Researcher: The target is a growth inhibitor from Alicyclobacillaceae: MTYKAGEIVLTVFPFADLTSRKKRPVLIVSSEPLHRDRGEYIGLMITSHEVRDSWDIEVNDWRQASLLFPSVVRVSKVFGLEDANITRKLGRMTERDLVGVLECFRKALY

The starting minibinder is: SDVVREMTPRERRRLVDGAEVALRALRAGDPDELEKILEQIGYQMEDDEMERVAFVLLEAFDDKDDARLERRLREYIAAARQ

Here is the predicted structure of the unmutated complex.
């Protein structure tokens, strides 16, 4: 099974110790070839906090994405993930929201 | 409920948002969607800004009776919109 860019997954943070591991929603932004070749994903943090600046992107269609609350992608909170870090798929971001996030993410990278 | 009256306007908006999602999942009879909702409530309990909203929603899910759960969610929405 390979999660695609735009899918939202519930993850356990890969760098937390076993006594403090926390579940967090993460937006997959990596391509299928990365996972096929390396078993890895790249994801961005999702939070229910409000937008703070232009590096936070609102998930306008959060209901369609199967989120419980209005949510924000924090473009600078980047995670490397493996299959073992993902507990399940929560939903999928709409295309219009994903385009906006990916545009912002590219700007954060160069 | 007394807790809802003490919520900030932002907390009330979030309570309505979450309760409406839960109501739709409950009416659809979709146990997978209800499980996803409970997992998200659990995540939000660790967030200072969302903790109160998450706690109130979690208490509604302590009722194993779907009719009581639906009634409580509707009451939260009504109280939050006043």
């Amino acid at each position: 099974m390979t999660y695609k860019a735009g899918e939202i997954v519930l993850t356990v943070f890969p760098f937390a110790d076993l006594t403090s591991r926390k579940k967090r929603p993460v937006l997959i932004v990596s391509s299928e070839p990365l996972h096929r070749d390396r078993g890895e994903y790249i994801g961005l943090m999702i939070t229910s906090h409000e937008v703070r600046d232009s590096w936070d992107i609102e998930v306008n269609d959060w209901r369609q994405a199967s989120l419980l609350f209005p949510s924000v992608v924090r473009v600078s909170k980047v995670f490397g993930l493996e299959d073992a870090n993902i507990t399940r798929k929560l939903g999928r971001m709409t295309e219009r929201d994903l385009v906006g996030v990916l545009e912002c993410f590219r700007k954060a990278l160069y | 409920s007394d807790v809802v009256r003490e919520m900030t306007p932002r907390e009330r908006r979030r309570l309505v948002d979450g309760a409406e999602v839960a109501l739709r999942a409950l009416r659809a009879g979709d146990p997978d969607e209800l499980e996803k909702i409970l997992e998200q409530i659990g995540y939000q309990m660790e967030d200072d800004e969302m903790e109160r909203v998450a706690f109130v929603l979690l208490e509604a899910f302590d009722d194993k009776d779907d009719a009581r759960l639906e009634r409580r969610l509707r009451e939260y929405i009504a109280a939050a919109r006043q």

Modeller: All structures and binding outcomes here are computed predictions, with none measured in an assay.

Researcher: With that binder as the template, does Asp17Gln + Glu35Asp + Gln40Phe + Tyr43Phe improve it?

Modeller: No, predicted binding is far worse, with no reliable pose. In the template, Asp17 forms a salt bridge with target Arg63, Glu35 grazes target Arg88, and Tyr43 rests on target Lys23 and Pro25. Gln40 hydrogen-bonds to the target backbone at Ser66 and Leu68, which phenylalanine's side chain cannot do, though any of the substitutions could be responsible.

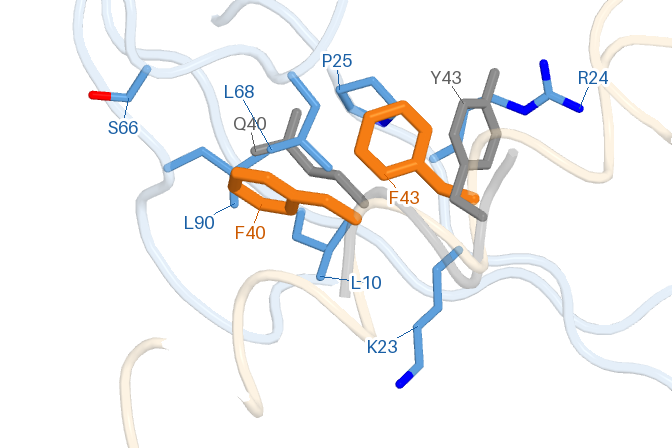
Tyr43Phe and Gln40Phe near target Lys23, Pro25, Ser66 and Leu68, with old side chains gray, new ones orange and target residues blue. Here and below, any dashes link polar atoms that lie close in one sampled model; the text goes by what most predictions agree on, which may be fewer bonds.

Researcher: I need a binder at least as good as the template. Does Arg24Gln + Glu33Asp + Glu39Asp + Met50Phe clear that bar?

Modeller: No, it is predicted to fall far short, and its placement is uncertain. Removing the binder's Arg24 should ease repulsion from target Arg63, and Glu33 hardly meets the target. But shortening Glu39 may strain its salt bridge to target Arg88, and a rigid ring may not fit where Met50 lies against target Ser48 and Phe69.

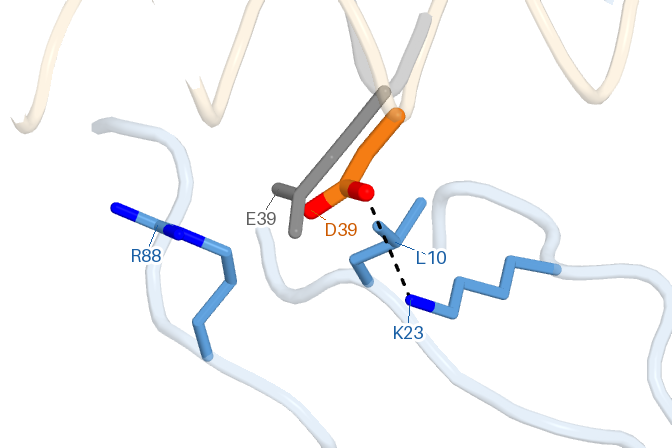
Glu39Asp beside target Leu10, Lys23 and Arg88.

Researcher: Does Gln40Asn + Met50Ala leave binding intact?

Modeller: No, it severely impairs predicted binding, leaving no dependable pose. Both substitutions shorten helical side chains of the binder. Asparagine may not reach the target backbone as Gln40 does, and alanine offers target Phe69 much less surface than methionine.

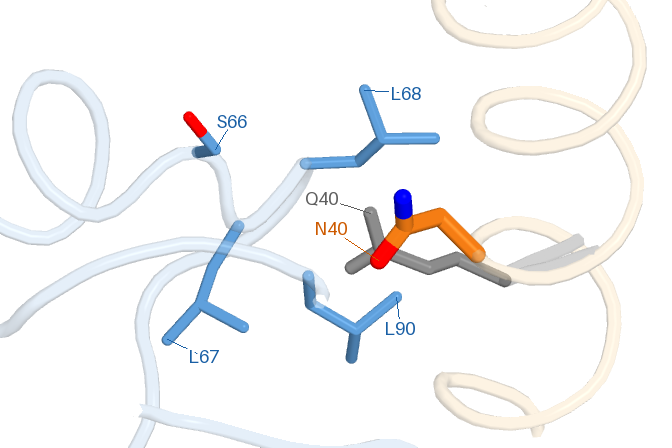
Gln40Asn beside target Ser66, Leu67 and Leu68.

Researcher: True or false: Arg10Phe + Arg14Gln + Glu20Asn + Leu57Lys would cost the binder some binding.

Modeller: True, the predicted loss is large and the pose unresolved. The mutant removes the charges that pair Arg10 with target Glu50 and Glu20 with target Arg63. It also replaces Arg14 and Leu57, which both cover target Phe69, and lysine is plausibly a poor neighbour for that nonpolar ring.

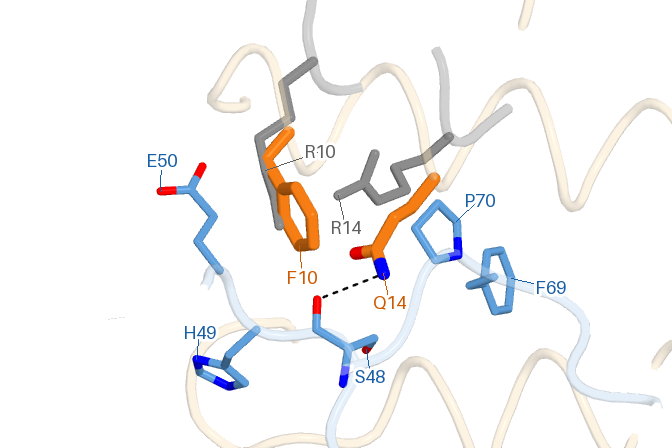
Arg10Phe and Arg14Gln near target Ser48, Glu50, Phe69 and Pro70.

Researcher: Describe the predicted binding consequence of Gln40Asn + Glu49Asp.

Modeller: Decline. It is steep, with no trustworthy pose. Each side chain keeps its chemistry but loses a carbon, and Glu49 ordinarily leans on target His49. Gln40Asn recurs in a much poorer mutant, suggesting that reach matters there, although it never appears alone.

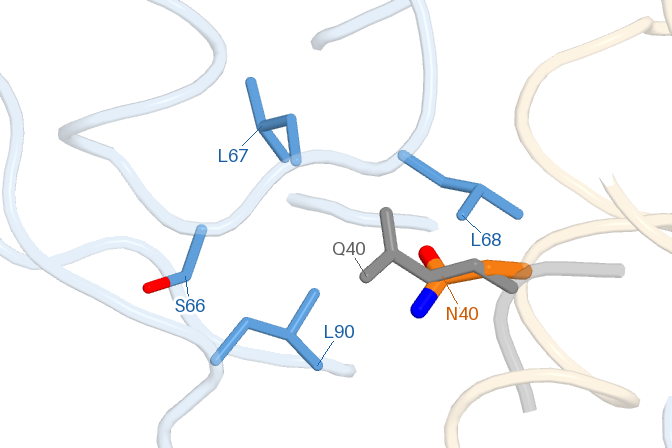
Gln40Asn with target Ser66, Leu68 and Leu90.

Researcher: Does Glu20Lys + Asp47Glu make this a better binder?

Modeller: No, a far worse one in the prediction, which cannot place it confidently. Lysine in the binder's first helix puts a positive charge where Glu20 pairs with target Arg63. Lengthening Asp47, in the binder's loop, could also disturb its hydrogen bond to target His49.

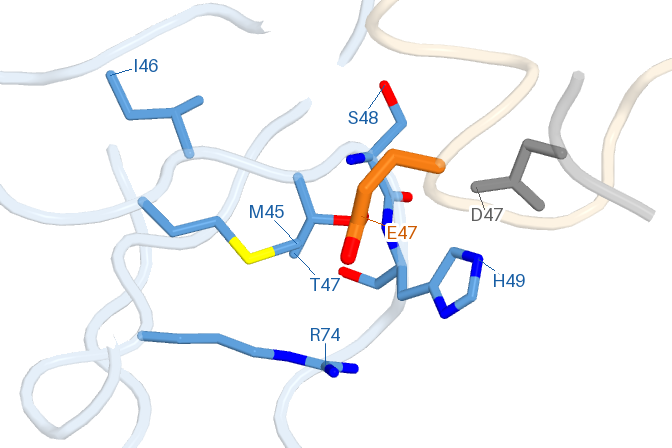
Asp47Glu near target Thr47, Ser48 and His49, with the mutant laid onto the template's pose.

Researcher: Does Asp17Phe + Gln40Gly + Ile41Val + Gln44Met at least match the template?

Modeller: No, it falls far below in predicted binding, without a settled pose. Ile41 only brushes target Leu68, but the side chains of Asp17, Gln40 and Gln44 all make polar bonds that their replacements cannot reproduce, Gln44's being to target Ser48. Glycine may also weaken the binder's second helix.

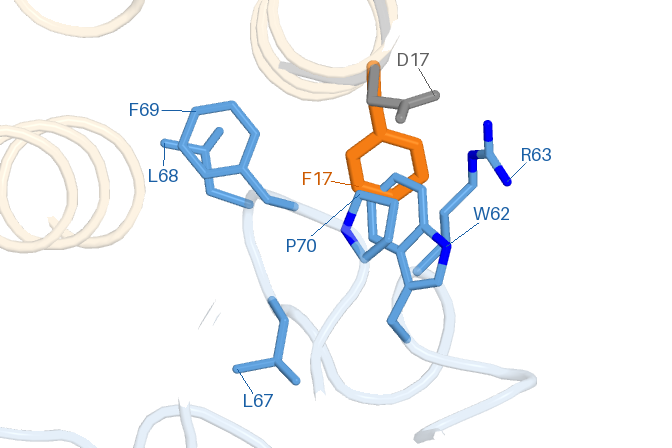
Asp17Phe near target Trp62, Arg63 and Pro70, with the mutant laid onto the template's pose.

Researcher: Is binding preserved with Arg10Ala + Val21Ile + Glu46Met + Val53Ala?

Modeller: No, predicted binding is badly impaired, and the binder shifts. Ala10 loses arginine's hold on target Ser48 and Glu50, and Ala53 lets go of target Phe69. Ile21 keeps target Leu68 but not Trp62, while Met46 gives up the salt bridge to target Lys22. The binder's Glu35 and Glu39 now pair with target Arg21, apparently too little compensation.

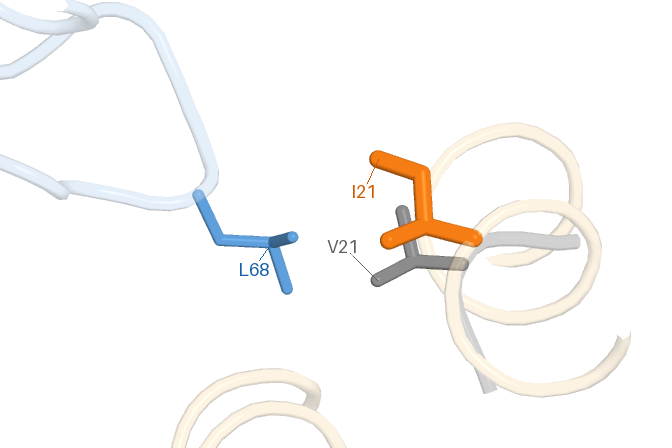
Val21Ile beside target Leu68, with the old binder laid onto the new pose.

Researcher: True or false: Asp17Met + Glu33Gln + Lys36Trp + Glu49Gln would weaken binding.

Modeller: True, heavily so in the prediction, and no convincing pose emerges. Lys36 sits close to the like charge of target Arg88, but it also packs there and hydrogen-bonds to the backbone of target Leu90. Tryptophan may be too bulky for that spot. The other substitutions each remove a negative charge, including the one pairing Asp17 with target Arg63.

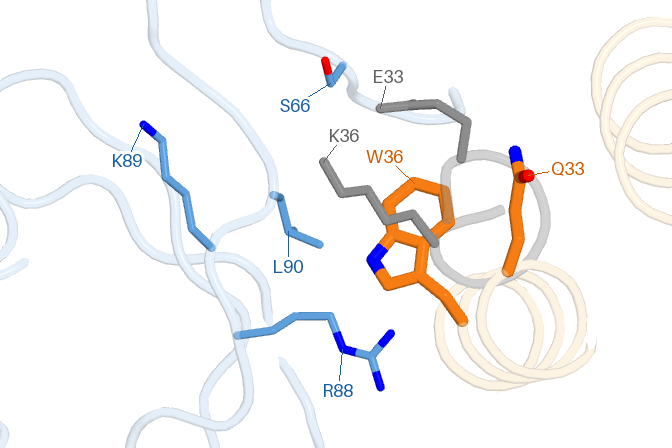
Lys36Trp and Glu33Gln near target Ser66, Arg88 and Leu90.

Researcher: What is expected of binding with Val21Arg + Tyr43Arg + Gln44Phe + Leu57Phe?

Modeller: Decline. The drop is large and the pose uncertain. One arginine replaces a valine lying against nonpolar target Trp62 and Leu68, and the other replaces a tyrosine beside positive target Lys23. Both look mismatched, and the new phenylalanines might crowd target Phe69.

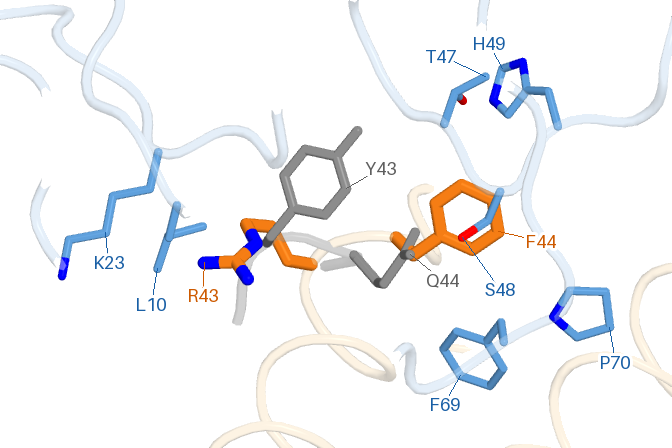
Tyr43Arg and Gln44Phe near target Lys23, Ser48 and Phe69, with the mutant laid onto the template's pose.

Researcher: Does Arg10Asn + Asp17Pro + Glu39Arg + Glu49Lys make the binder better?

Modeller: No, it is modelled as far worse, in a shifted pose. Asn10, Arg39 and Lys49 make no lasting contact, so the original salt bridges to target Glu50 and Arg88 disappear. Pro17 still touches target Trp62 but cannot pair with Arg63, and may distort the binder's first helix. A new contact from Ile41 to target Phe69 does not rescue it.

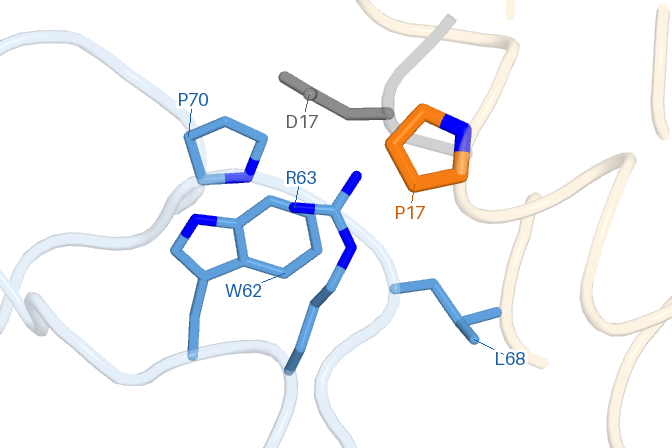
Asp17Pro near target Trp62, Arg63 and Pro70.

Researcher: Would Glu39Trp + Tyr43Lys give me something at least as good as the template?

Modeller: No, it is expected to fall well short, with no credible pose. These positions lie a turn apart on the binder's second helix. Removing the acid beside target Arg88 while adding a positive charge beside target Lys23 probably suits this basic patch poorly.

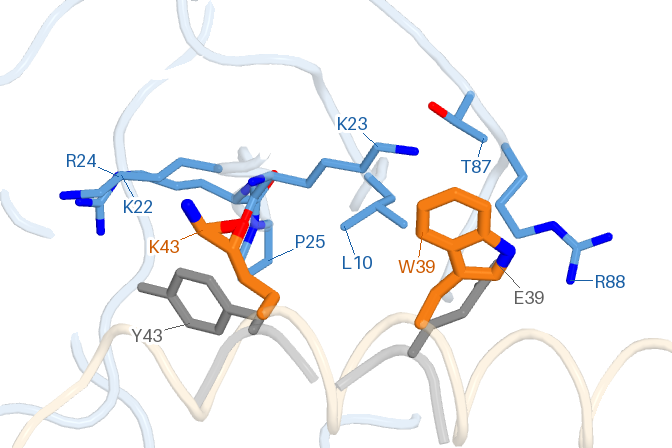
Glu39Trp and Tyr43Lys near target Leu10, Lys23 and Arg88.

Researcher: Does Asp17Glu + Ile41Leu leave binding intact?

Modeller: No, predicted binding is impaired, though less drastically. Leu41 packs against target Leu68 and Phe69, more contact than isoleucine makes. But the binder shifts: Glu17 merely skims target Phe69, without aspartate's bridge to Arg63, and the binder's Arg10 parts from target Glu50. Keeping a charge does not guarantee keeping its partner. The starting design remains the template.

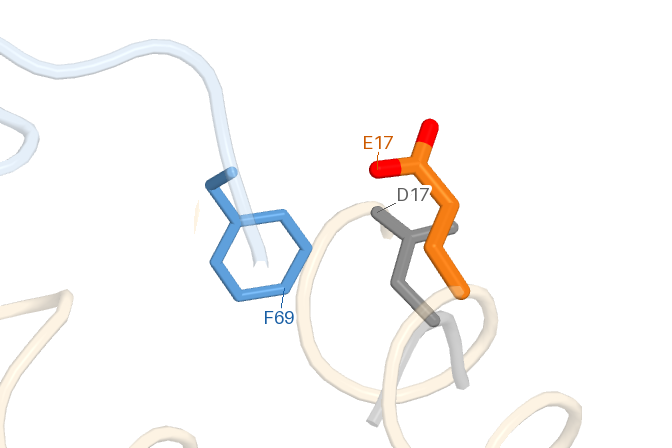
Asp17Glu near target Phe69, with the old binder laid onto the new pose.

Researcher: True or false: Arg14Ala + Arg24Lys + Glu33Tyr + Lys36Arg would cost some binding.

Modeller: True, much of the predicted binding goes, along with any reliable pose. Alanine probably cannot cover target Phe69 and Pro70 as Arg14 does. The swaps at binder positions 24 and 36 keep positive charges near target Arg63 and Arg88, and Tyr33 adds bulk near target Ser66. Their separate effects are unknown.

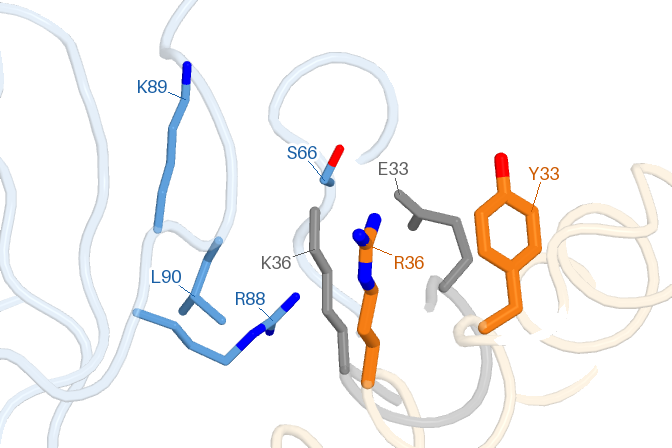
Lys36Arg and Glu33Tyr near target Ser66, Arg88 and Leu90.

Researcher: Give me a verdict on the predicted effect of Gln44Leu + Asp47Gly on binding.

Modeller: Decline. It is a large one. In the binder's loop, Leu44 retains contact with target Phe69 but loses glutamine's hydrogen bond to Ser48, and Gly47 no longer holds target His49. The binder's Asp48 picks up a hydrogen bond to target Ser48, yet that seems insufficient.

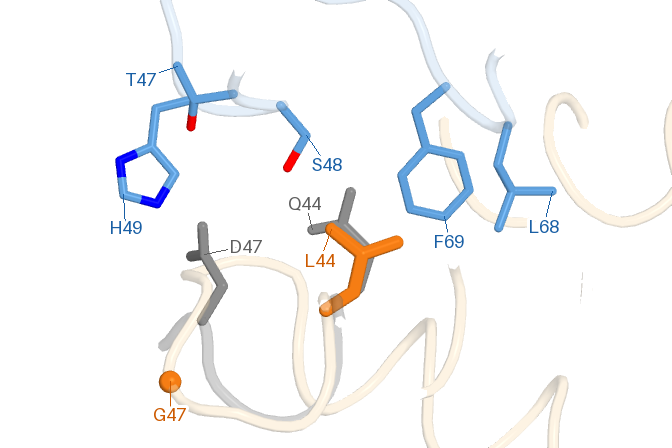
Gln44Leu and Asp47Gly near target Ser48, His49 and Phe69.

Researcher: Does Gln44Leu + Asp47Ser make this a better binder?

Modeller: Yes, it is predicted to bind better, and it becomes the template. The binder shifts, and Leu44 settles against target Pro25, Thr47 and Phe69, its backbone hydrogen-bonding to Thr47 and Ser48. The backbone of binder Met45 bonds to target His49, although Arg10 loses target Glu50 and Asp17 leaves target Trp62.

Only serine versus glycine separates this mutant from the previous one, and neither steadily touches the target. I infer that serine favors a useful loop shape, whereas glycine may leave it too flexible.

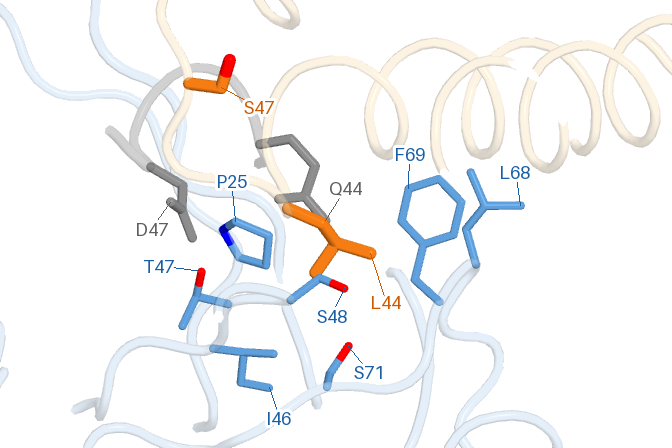
Gln44Leu and Asp47Ser near target Pro25, Thr47, Ser48 and Phe69, with the old binder laid onto the new pose.

Researcher: Does Arg5Ala + Arg12Lys + Arg14Tyr + Ala80Gly at least equal this new template?

Modeller: Yes, it surpasses it in predicted binding and is carried forward. Tyr14 gives up arginine's hydrogen bond to target Ser48 but packs on Pro70 as well as Phe69, a natural setting for an aromatic ring. The binder's Arg10 regains target Glu50, Glu39 pairs with target Lys23, and Tyr43 bonds to the backbone of target Arg21, while Leu44 loses its packing on target Thr47. Tyr14 is a plausible contributor, since the other substituted positions make no steady contact, but it is not isolated.

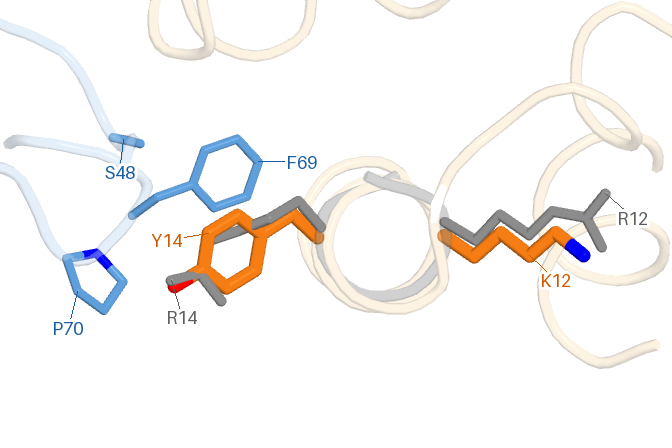
Arg14Tyr and Arg12Lys, with target Ser48, Phe69 and Pro70.

Researcher: Which design is best overall?

Modeller: That last mutant, with a confidently modelled interface and predicted binding far better than the start. It carries Arg5Ala + Arg12Lys + Arg14Tyr + Gln44Leu + Asp47Ser + Ala80Gly: SDVVAEMTPREKRYLVDGAEVALRALRAGDPDELEKILEQIGYLMESDEMERVAFVLLEAFDDKDDARLERRLREYIAAGRQ

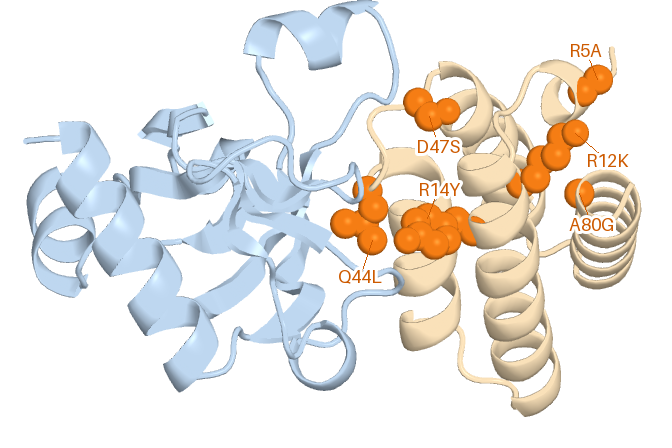
The final complex, with the target pale blue, the binder pale orange and side chains that differ from the start as orange spheres.

Researcher: What does this target want from a binder?

Modeller: The predictions favor nonpolar cover for target Leu68, Phe69 and Pro70, supplied by the binder's Tyr14, Val21, Ile37, Leu44 and Met45. They favor glutamine at binder position 40 for reaching the target backbone, and a loop whose own backbone bonds to target Thr47 through His49, with serine rather than glycine at binder position 47.

Around that core, they favor complementary charges. The binder's Glu35 and Glu39 meet target Arg88, Glu46 meets target Arg74, Glu51 meets target Lys22 and Arg24, and Arg10 meets target Glu50. The binder's aromatic Tyr43 and Phe55 lie against target Arg21.

Although the evidence comes from combined substitutions, the predictions argue against shortening the binder's Gln40 or Glu39, putting positive charges at binder positions 39 or 43, and burying charge against the target's nonpolar patch.